# Side-chain swaps in a minibinder against peptide deformylase

A tyrosine on a surface loop, with an arginine and a leucine nearby, marks the site studied here on peptide deformylase from the Parcubacteria group. The binder is a helical protein of 85 residues. All structures and binding effects below are inferred by computation, and none has been observed experimentally.

Target: MLDRDAKILRLVAKPIPQKDIGTKKLGDIIAKMKKAVRAEEDGVAIAAPQIGASLRMFVVKGGILPRHPVDQVFINPEMIKASKKKHKVEEGCLSVRYLYGAVDRHEKATITAYDEKGAKKTFGASGLLAQIFQHEIDHLEGVLFTDKAENVRDLPPEKGS

Starting binder: SDAEYARFLRLSRQLFFSLLRKRDRMSDEDAAELEDLTDRFFRAPIAREIIRELRELAERLAGDPAFAEDRRRAEEVFRRYERLQ

This is the structural model for those sequences.
Amino acid sequence: MLDRDAKILRLVAKPIPQKDIGTKKLGDIIAKMKKAVRAEEDGVAIAAPQIGASLRMFVVKGGILPRHPVDQVFINPEMIKASKKKHKVEEGCLSVRYLYGAVDRHEKATITAYDEKGAKKTFGASGLLAQIFQHEIDHLEGVLFTDKAENVRDLPPEKGS
Amino acid sequence: SDAEYARFLRLSRQLFFSLLRKRDRMSDEDAAELEDLTDRFFRAPIAREIIRELRELAERLAGDPAFAEDRRRAEEVFRRYERLQ
Repeated sequence: MLDRDAKILRLVAKPIPQKDIGTKKLGDIIAKMKKAVRAEEDGVAIAAPQIGASLRMFVVKGGILPRHPVDQVFINPEMIKASKKKHKVEEGCLSVRYLYGAVDRHEKATITAYDEKGAKKTFGASGLLAQIFQHEIDHLEGVLFTDKAENVRDLPPEKGS
Repeated sequence: SDAEYARFLRLSRQLFFSLLRKRDRMSDEDAAELEDLTDRFFRAPIAREIIRELRELAERLAGDPAFAEDRRRAEEVFRRYERLQ
């Protein structure tokens, strides 16, 4: 997992060519992302830049979304609709441990993305999933939640710090 | 303090995600309650009734040994929330 100071986290991630979807090379990157997000008990999702791949892709950990028991991969995601109404929501990030802060996010968001098999799908979301979509797409634009957050709180290291 | 609040948030997130990953081991009604509590928890600010309801849910689930640690975590989350008030 890359730290908040890694330059790759500030790049605009590159689109994944359609021909690369389903290849072993992309599959190995996806496997690394799945392993990284599952290593963190409080992790919910991870974007490819966070493991050193400047690619437009994110993974949502399985078992968090209703009716999605397995990890879900979103390739070349694009937000196509968002509600006018926003809510302040609590966020943290695997690359920004252990900071937490309140961020204004659209209550609802609709994205398109390709799955691991190359099929393009549309996902309408509200609540936590809508928050996740916005957070992860920001990573692909080089934006960290701390750029937008208010009341950022830090959990410093215990003893010896 | 900021550190106490951050620790409360970290522990609460760990508990919610641990429970969510075990939805197959709970009734449909308990799973729906958990999902509602999760959505309400992530909306700032966090209301006391959400933390109390989470503790009650974890207590109900503790008859299954798979939730024994979750019950313990829920008690700790509740105690930390009370201190922050």

The binder's first helix runs from that tyrosine, target Y100, past the acidic E41 and D42 to the loop around I64. Its second helix meets the target strand containing E90. Each step is compared with the template, the best design up to that point.

Step 1. R21G with E35K seems, in the model, to diminish affinity. Binder R21, in the first helix, sits near the like-charged target K61, while E35 in the second has no stable contact. The variant cannot be placed reliably. Glycine removes the repulsion but may weaken the helix, although the swaps are not separated. Neither is kept.

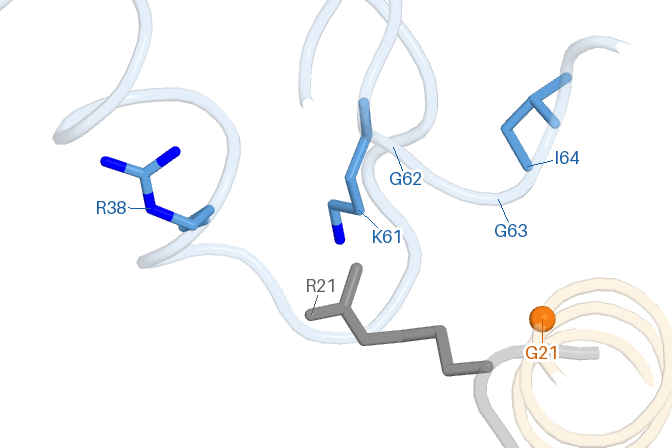
R21G near target R38, K61 and I64, with the old side chain gray, the new one orange and target residues blue. Here and below, any dashes link polar atoms that lie close in one sampled model; the text goes by what most predictions agree on, which may be fewer bonds.

Step 2. F42M is a predicted gain for binding. Binder F42, in the second helix, rests against target L128 and forms a backbone hydrogen bond with E90. Methionine keeps both and also reaches V89, probably because a flexible chain fits this nonpolar patch better than a rigid ring. Elsewhere, binder Y5 gains contact with target L155, and R21 with K61. F42M enters the template.

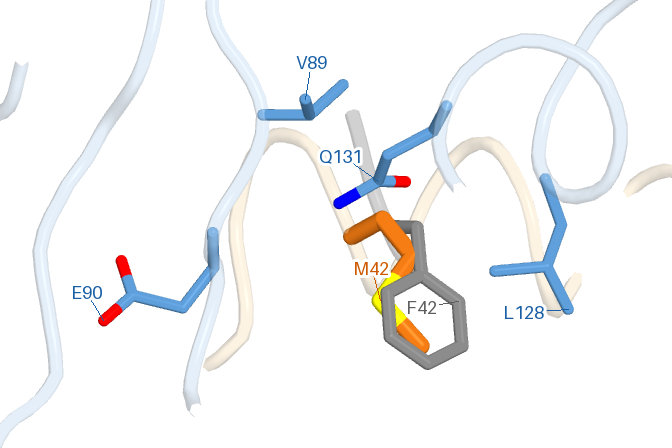
F42M with target V89, E90, L128 and Q131.

Step 3. What R7Y with R13H does to predicted binding is reduce it. In the first helix, R7 only grazes target E158 and K159, and tyrosine finds no steady partner. Binder R13 lies against target Y100, whereas the shorter histidine merely brushes Y100 and D42. Lost cover on the ring is a plausible cause, but either swap could contribute. Both are dropped.

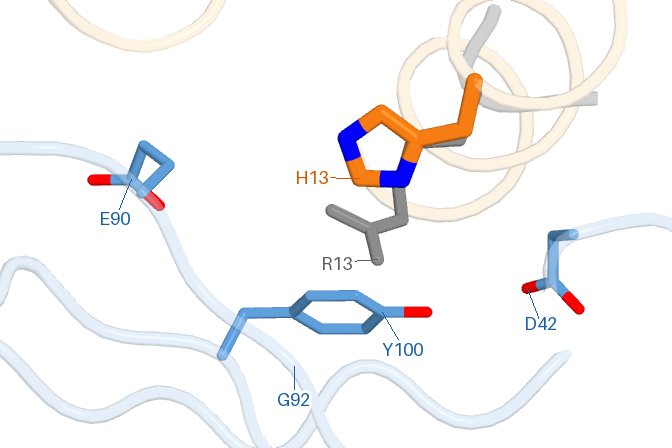
R13H with target D42, E90, G92 and Y100.

Step 4. R21E appears to diminish predicted affinity sharply. Despite lying near the positive target R38 and K61, binder R21 contacts K61, G63 and I64 and hydrogen-bonds to the G62 backbone. Glutamate forms salt bridges with R38 and K61 but gives up the G62 to I64 contacts. Binder L20, T38 and D39 gain contacts, while D2 loses target L155. The new charge pairs may not repay the lost hold on the loop, and the template stands.

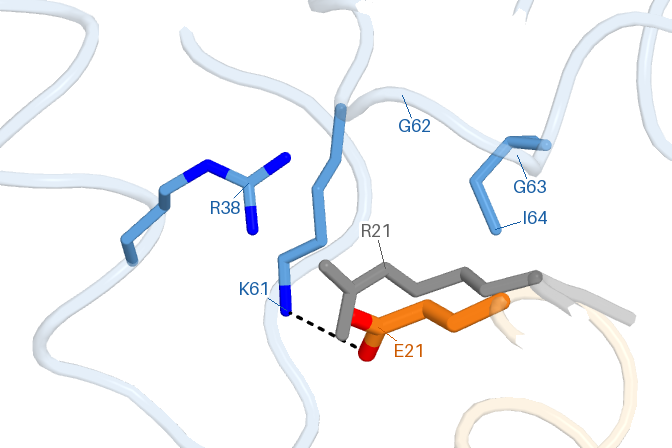
R21E with target R38 and K61 through I64.

Step 5. F17Y with D24E is a large loss for computed binding. Binder F17, in the first helix, leans on target D42 and V44, while D24 just skims P69. No dependable pose emerges. An added hydroxyl may fit poorly beside V44, but this pair cannot establish that. Neither swap is retained.

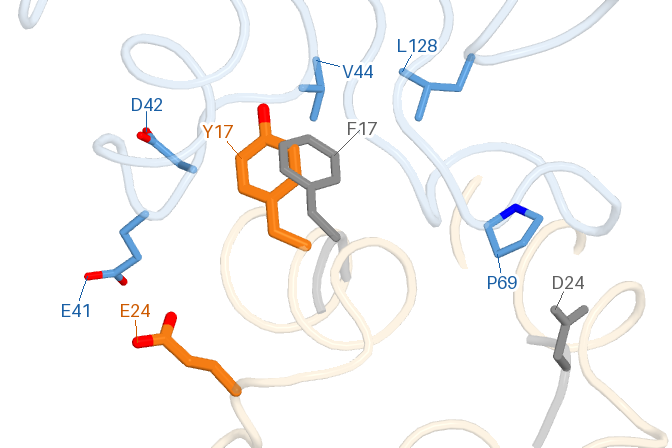
F17Y and D24E with target E41, D42, V44, P69 and L128.

Step 6. The modelled effect of R23F with M42I is to reduce binding greatly. Binder R23, late in the first helix, hydrogen-bonds to the backbone of target G63 and I64 and touches P66. A phenyl ring cannot donate such bonds, and branched isoleucine may not follow methionine's path between V89 and L128. Either could explain why the pose becomes uncertain, and both are discarded.

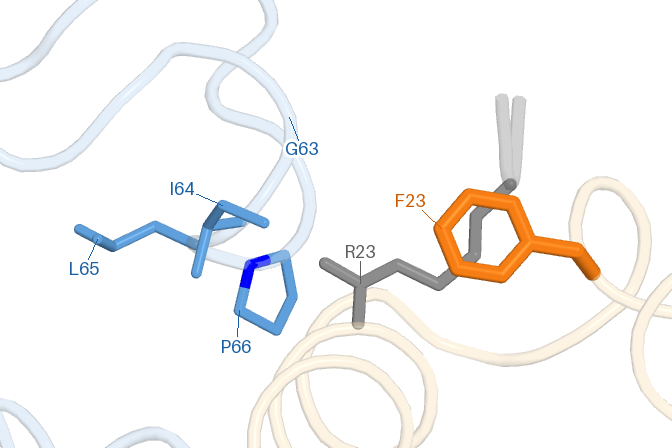
R23F, overlaid on the template's pose, with target G63 through P66.

Step 7. A6V with R21E seems to enhance predicted affinity. Binder A6, early in the first helix, touches only target L155, whereas valine reaches Y100, R153, D154 and L155. E21 replaces arginine's loop contacts with a salt bridge to R38 and still touches K61. Nearby, binder D2 shifts from L155 to R153, Y5 loses L155, R7 gains it, and L9 gains E90.

Because R21E alone fares much worse on the same template, valine accounts for the difference, probably by filling space that alanine leaves open. A6V is not tested alone, so any benefit from E21 remains unproven. Both swaps enter the template.

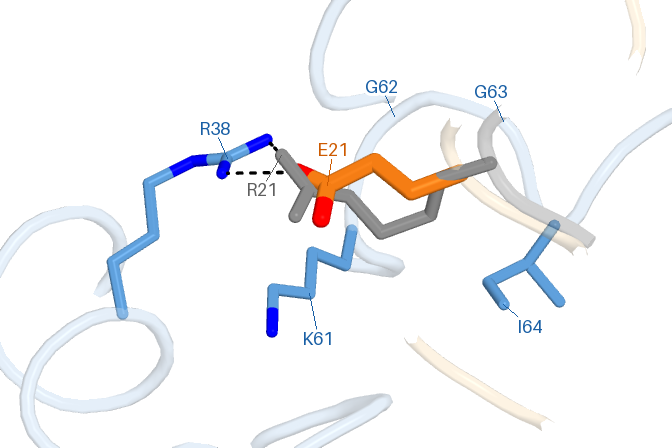
R21E with target R38, K61, G62, G63 and I64.

Step 8. Q14R with F41H is a large predicted loss for binding. Binder Q14, midway along the first helix, sits against target E41 and D42, while F41 in the second has no stable target contact. Arginine might seem suited to two acidic neighbors, yet the variant has no reliable placement. This pair does not show which swap is responsible, and neither is kept.

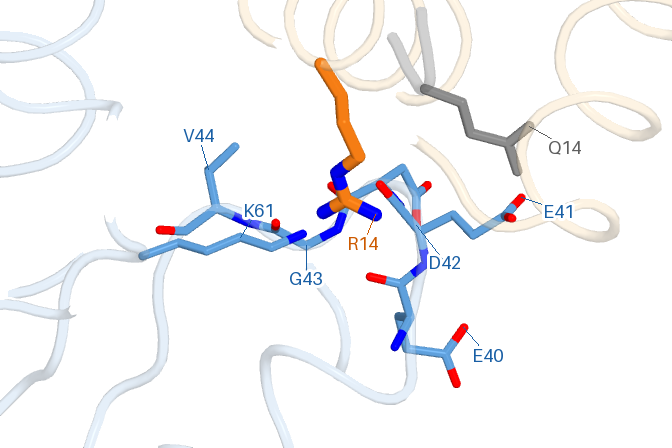
Q14R, overlaid on the template's pose, with target E40 through V44 and K61.

Step 9. What Q14R with E56A does to modelled binding is reduce it steeply. Binder E56 lies in the third helix, with no steady partner on the target. The pose is again unresolved, which casts suspicion on the shared replacement of glutamine beside E41 and D42. The template is unchanged.

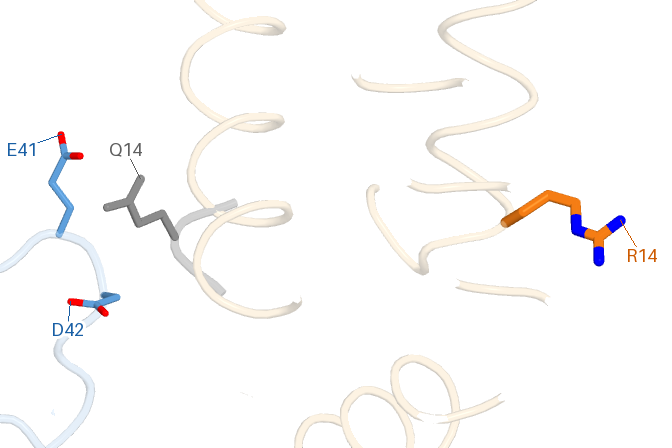
Q14R, overlaid on the template's pose, with target E41 and D42.

Step 10. Q14R alone seems to diminish computed affinity severely. This swap is therefore enough to unsettle the pose. The space against target E41 and D42 may suit a neutral amide but not the longer arginine, despite its complementary charge. Q14 stays.

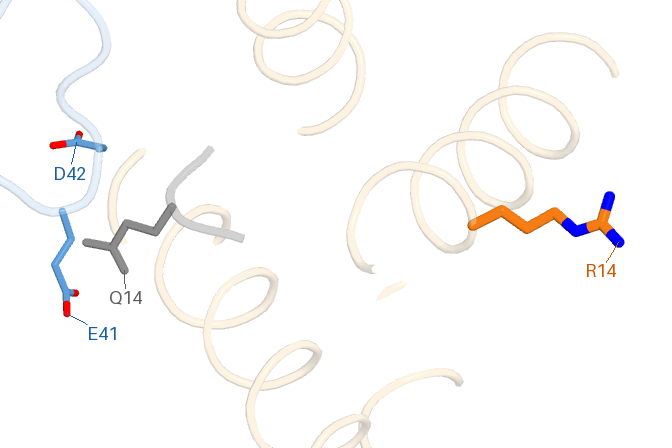
Q14R beside target E41 and D42, drawn on the template's pose.

Step 11. I46F is a large loss for predicted binding. Position 46 lies in the binder loop after the second helix, and neither side chain contacts the target steadily. The contacts do not explain the result, though a bulkier ring could disturb the binder's own fold. I46 is retained.

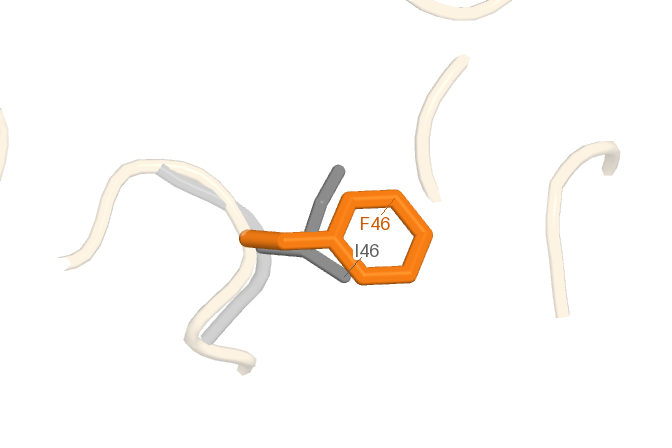
I46F, with no target residue close enough to draw.

Step 12. The expected effect of Q14R with D24E is to reduce binding greatly. Binder D24 has no stable target contact in this template, and the variant yields no trustworthy pose. Replacing Q14 beside target E41 and D42 is already sufficient for that, so little is learned about D24E. Both are dropped.

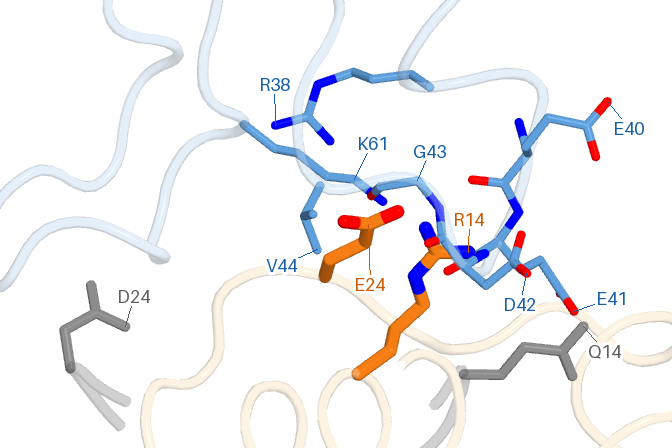
Q14R and D24E, overlaid on the template's pose, with target R38, E41, D42 and K61.

Step 13. Q14R with D39N appears to diminish modelled affinity sharply. Binder D39, in the second helix, hydrogen-bonds to the backbone of target L128. Asparagine could in principle do likewise, but the variant cannot be positioned with confidence, and Q14R masks any effect of removing the charge. Neither is adopted.

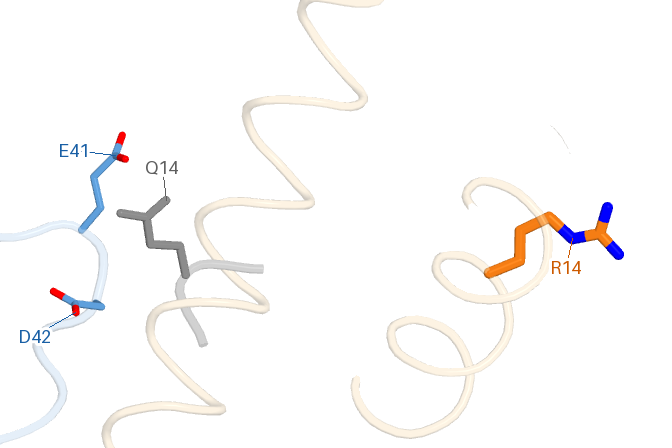
Q14R on the template's pose, next to target E41 and D42.

Step 14. L9R with L20A is a large computed loss for binding. In the first helix, L9 nestles against target E90 and Y100, and L20 against I64. One swap puts a charge into a leucine's place and the other removes nonpolar bulk. Either could account for the ill-defined pose, and both leucines stay.

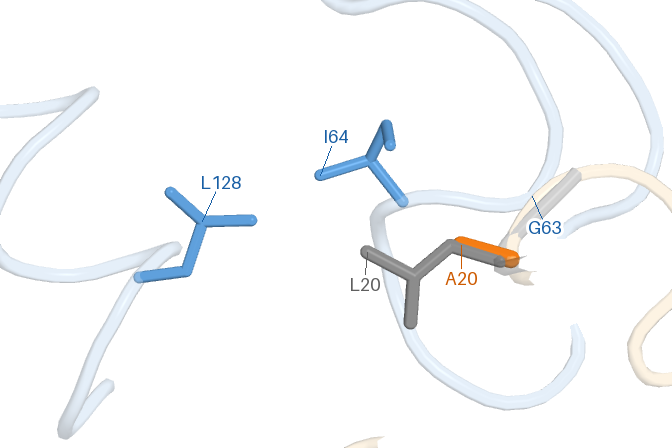
L20A, overlaid on the template's pose, with target G63, I64 and L128.

Step 15. What D39E does to predicted binding is reduce it. Glutamate keeps the hydrogen bond to the target L128 backbone and adds contact with G127 and L128, but neighboring binder T38 loses L128. The extra length may nudge the second helix away from its best fit. D39 remains.

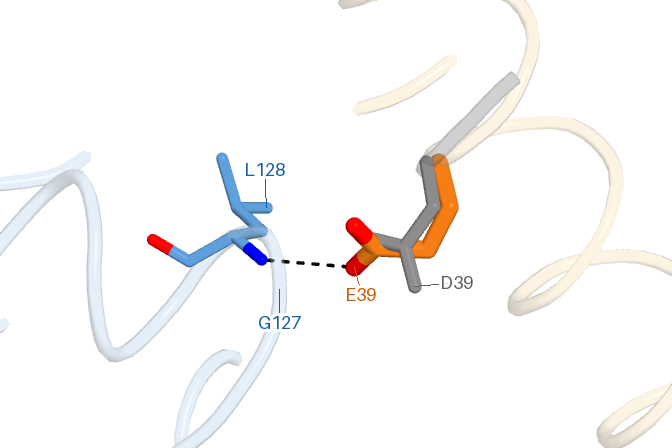
D39E with target G127 and L128.

Step 16. D24E with E33R seems, by computation, to enhance affinity. Neither original residue has a steady target contact. E24, late in the first helix, only brushes target R67, and R33 in the second helix finds no partner. These contacts hardly explain the gain, which could reflect helix stability or longer-range electrostatics and cannot be assigned to either swap. Both enter the template.

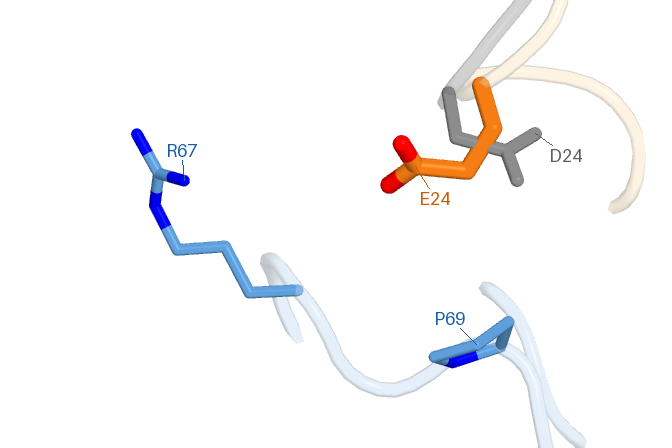
D24E with target R67 and P69.

Step 17. R7K with L9H is a large predicted loss for binding. Binder R7 lies along target L155, and L9 against E90 and Y100. The variant has no credible pose. As in step 14, a more polar residue replaces L9, which suggests a need for nonpolar bulk there, although both variants carry a second swap. The template stands.

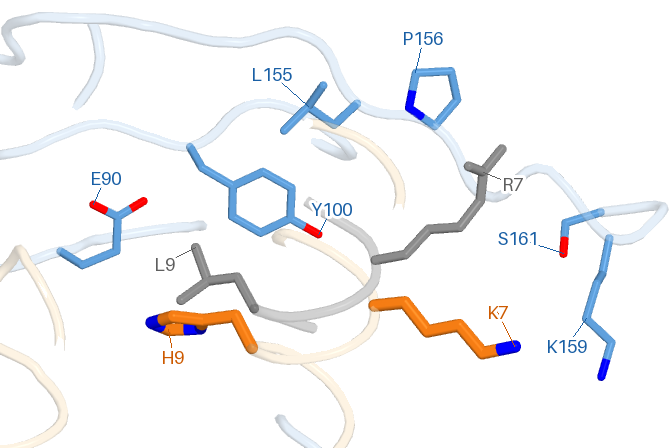
L9H and R7K with target E90, Y100, L155 and K159.

The best design is that of step 16, carrying A6V, R21E, D24E, E33R and F42M. It is predicted to bind far better than the start, with a confidently modelled interface.

Final binder: SDAEYVRFLRLSRQLFFSLLEKRERMSDEDAARLEDLTDRFMRAPIAREIIRELRELAERLAGDPAFAEDRRRAEEVFRRYERLQ

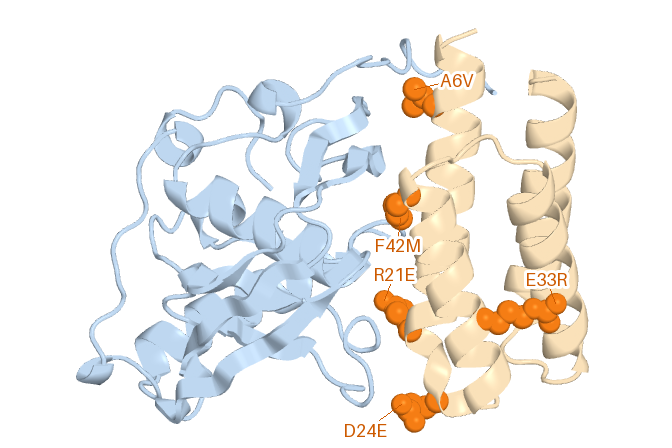
The final complex, with the target pale blue, the binder pale orange and side chains that differ from the start as orange spheres.

For this target, the predictions most clearly favor two nonpolar fits: a compact valine at binder position 6, among target Y100, R153 and L155, and a flexible methionine at 42, against V89 and L128, with its backbone bonded to E90. They also favor glutamine over arginine at 14, beside E41 and D42, and the short aspartate over glutamate at 39, by the L128 backbone.

Paired swaps give weaker support for keeping binder L9 and R13 on target Y100, F17 on V44, L20 on I64, and R23 as a hydrogen-bond donor to the G63 backbone. Binder D2, E21 and R73 form salt bridges with target R153, K61 and E41, respectively, in the final model. The predictions argue against phenylalanine at binder position 46 and against choosing by charge alone, since neither R21E nor Q14R improves modelled binding by itself.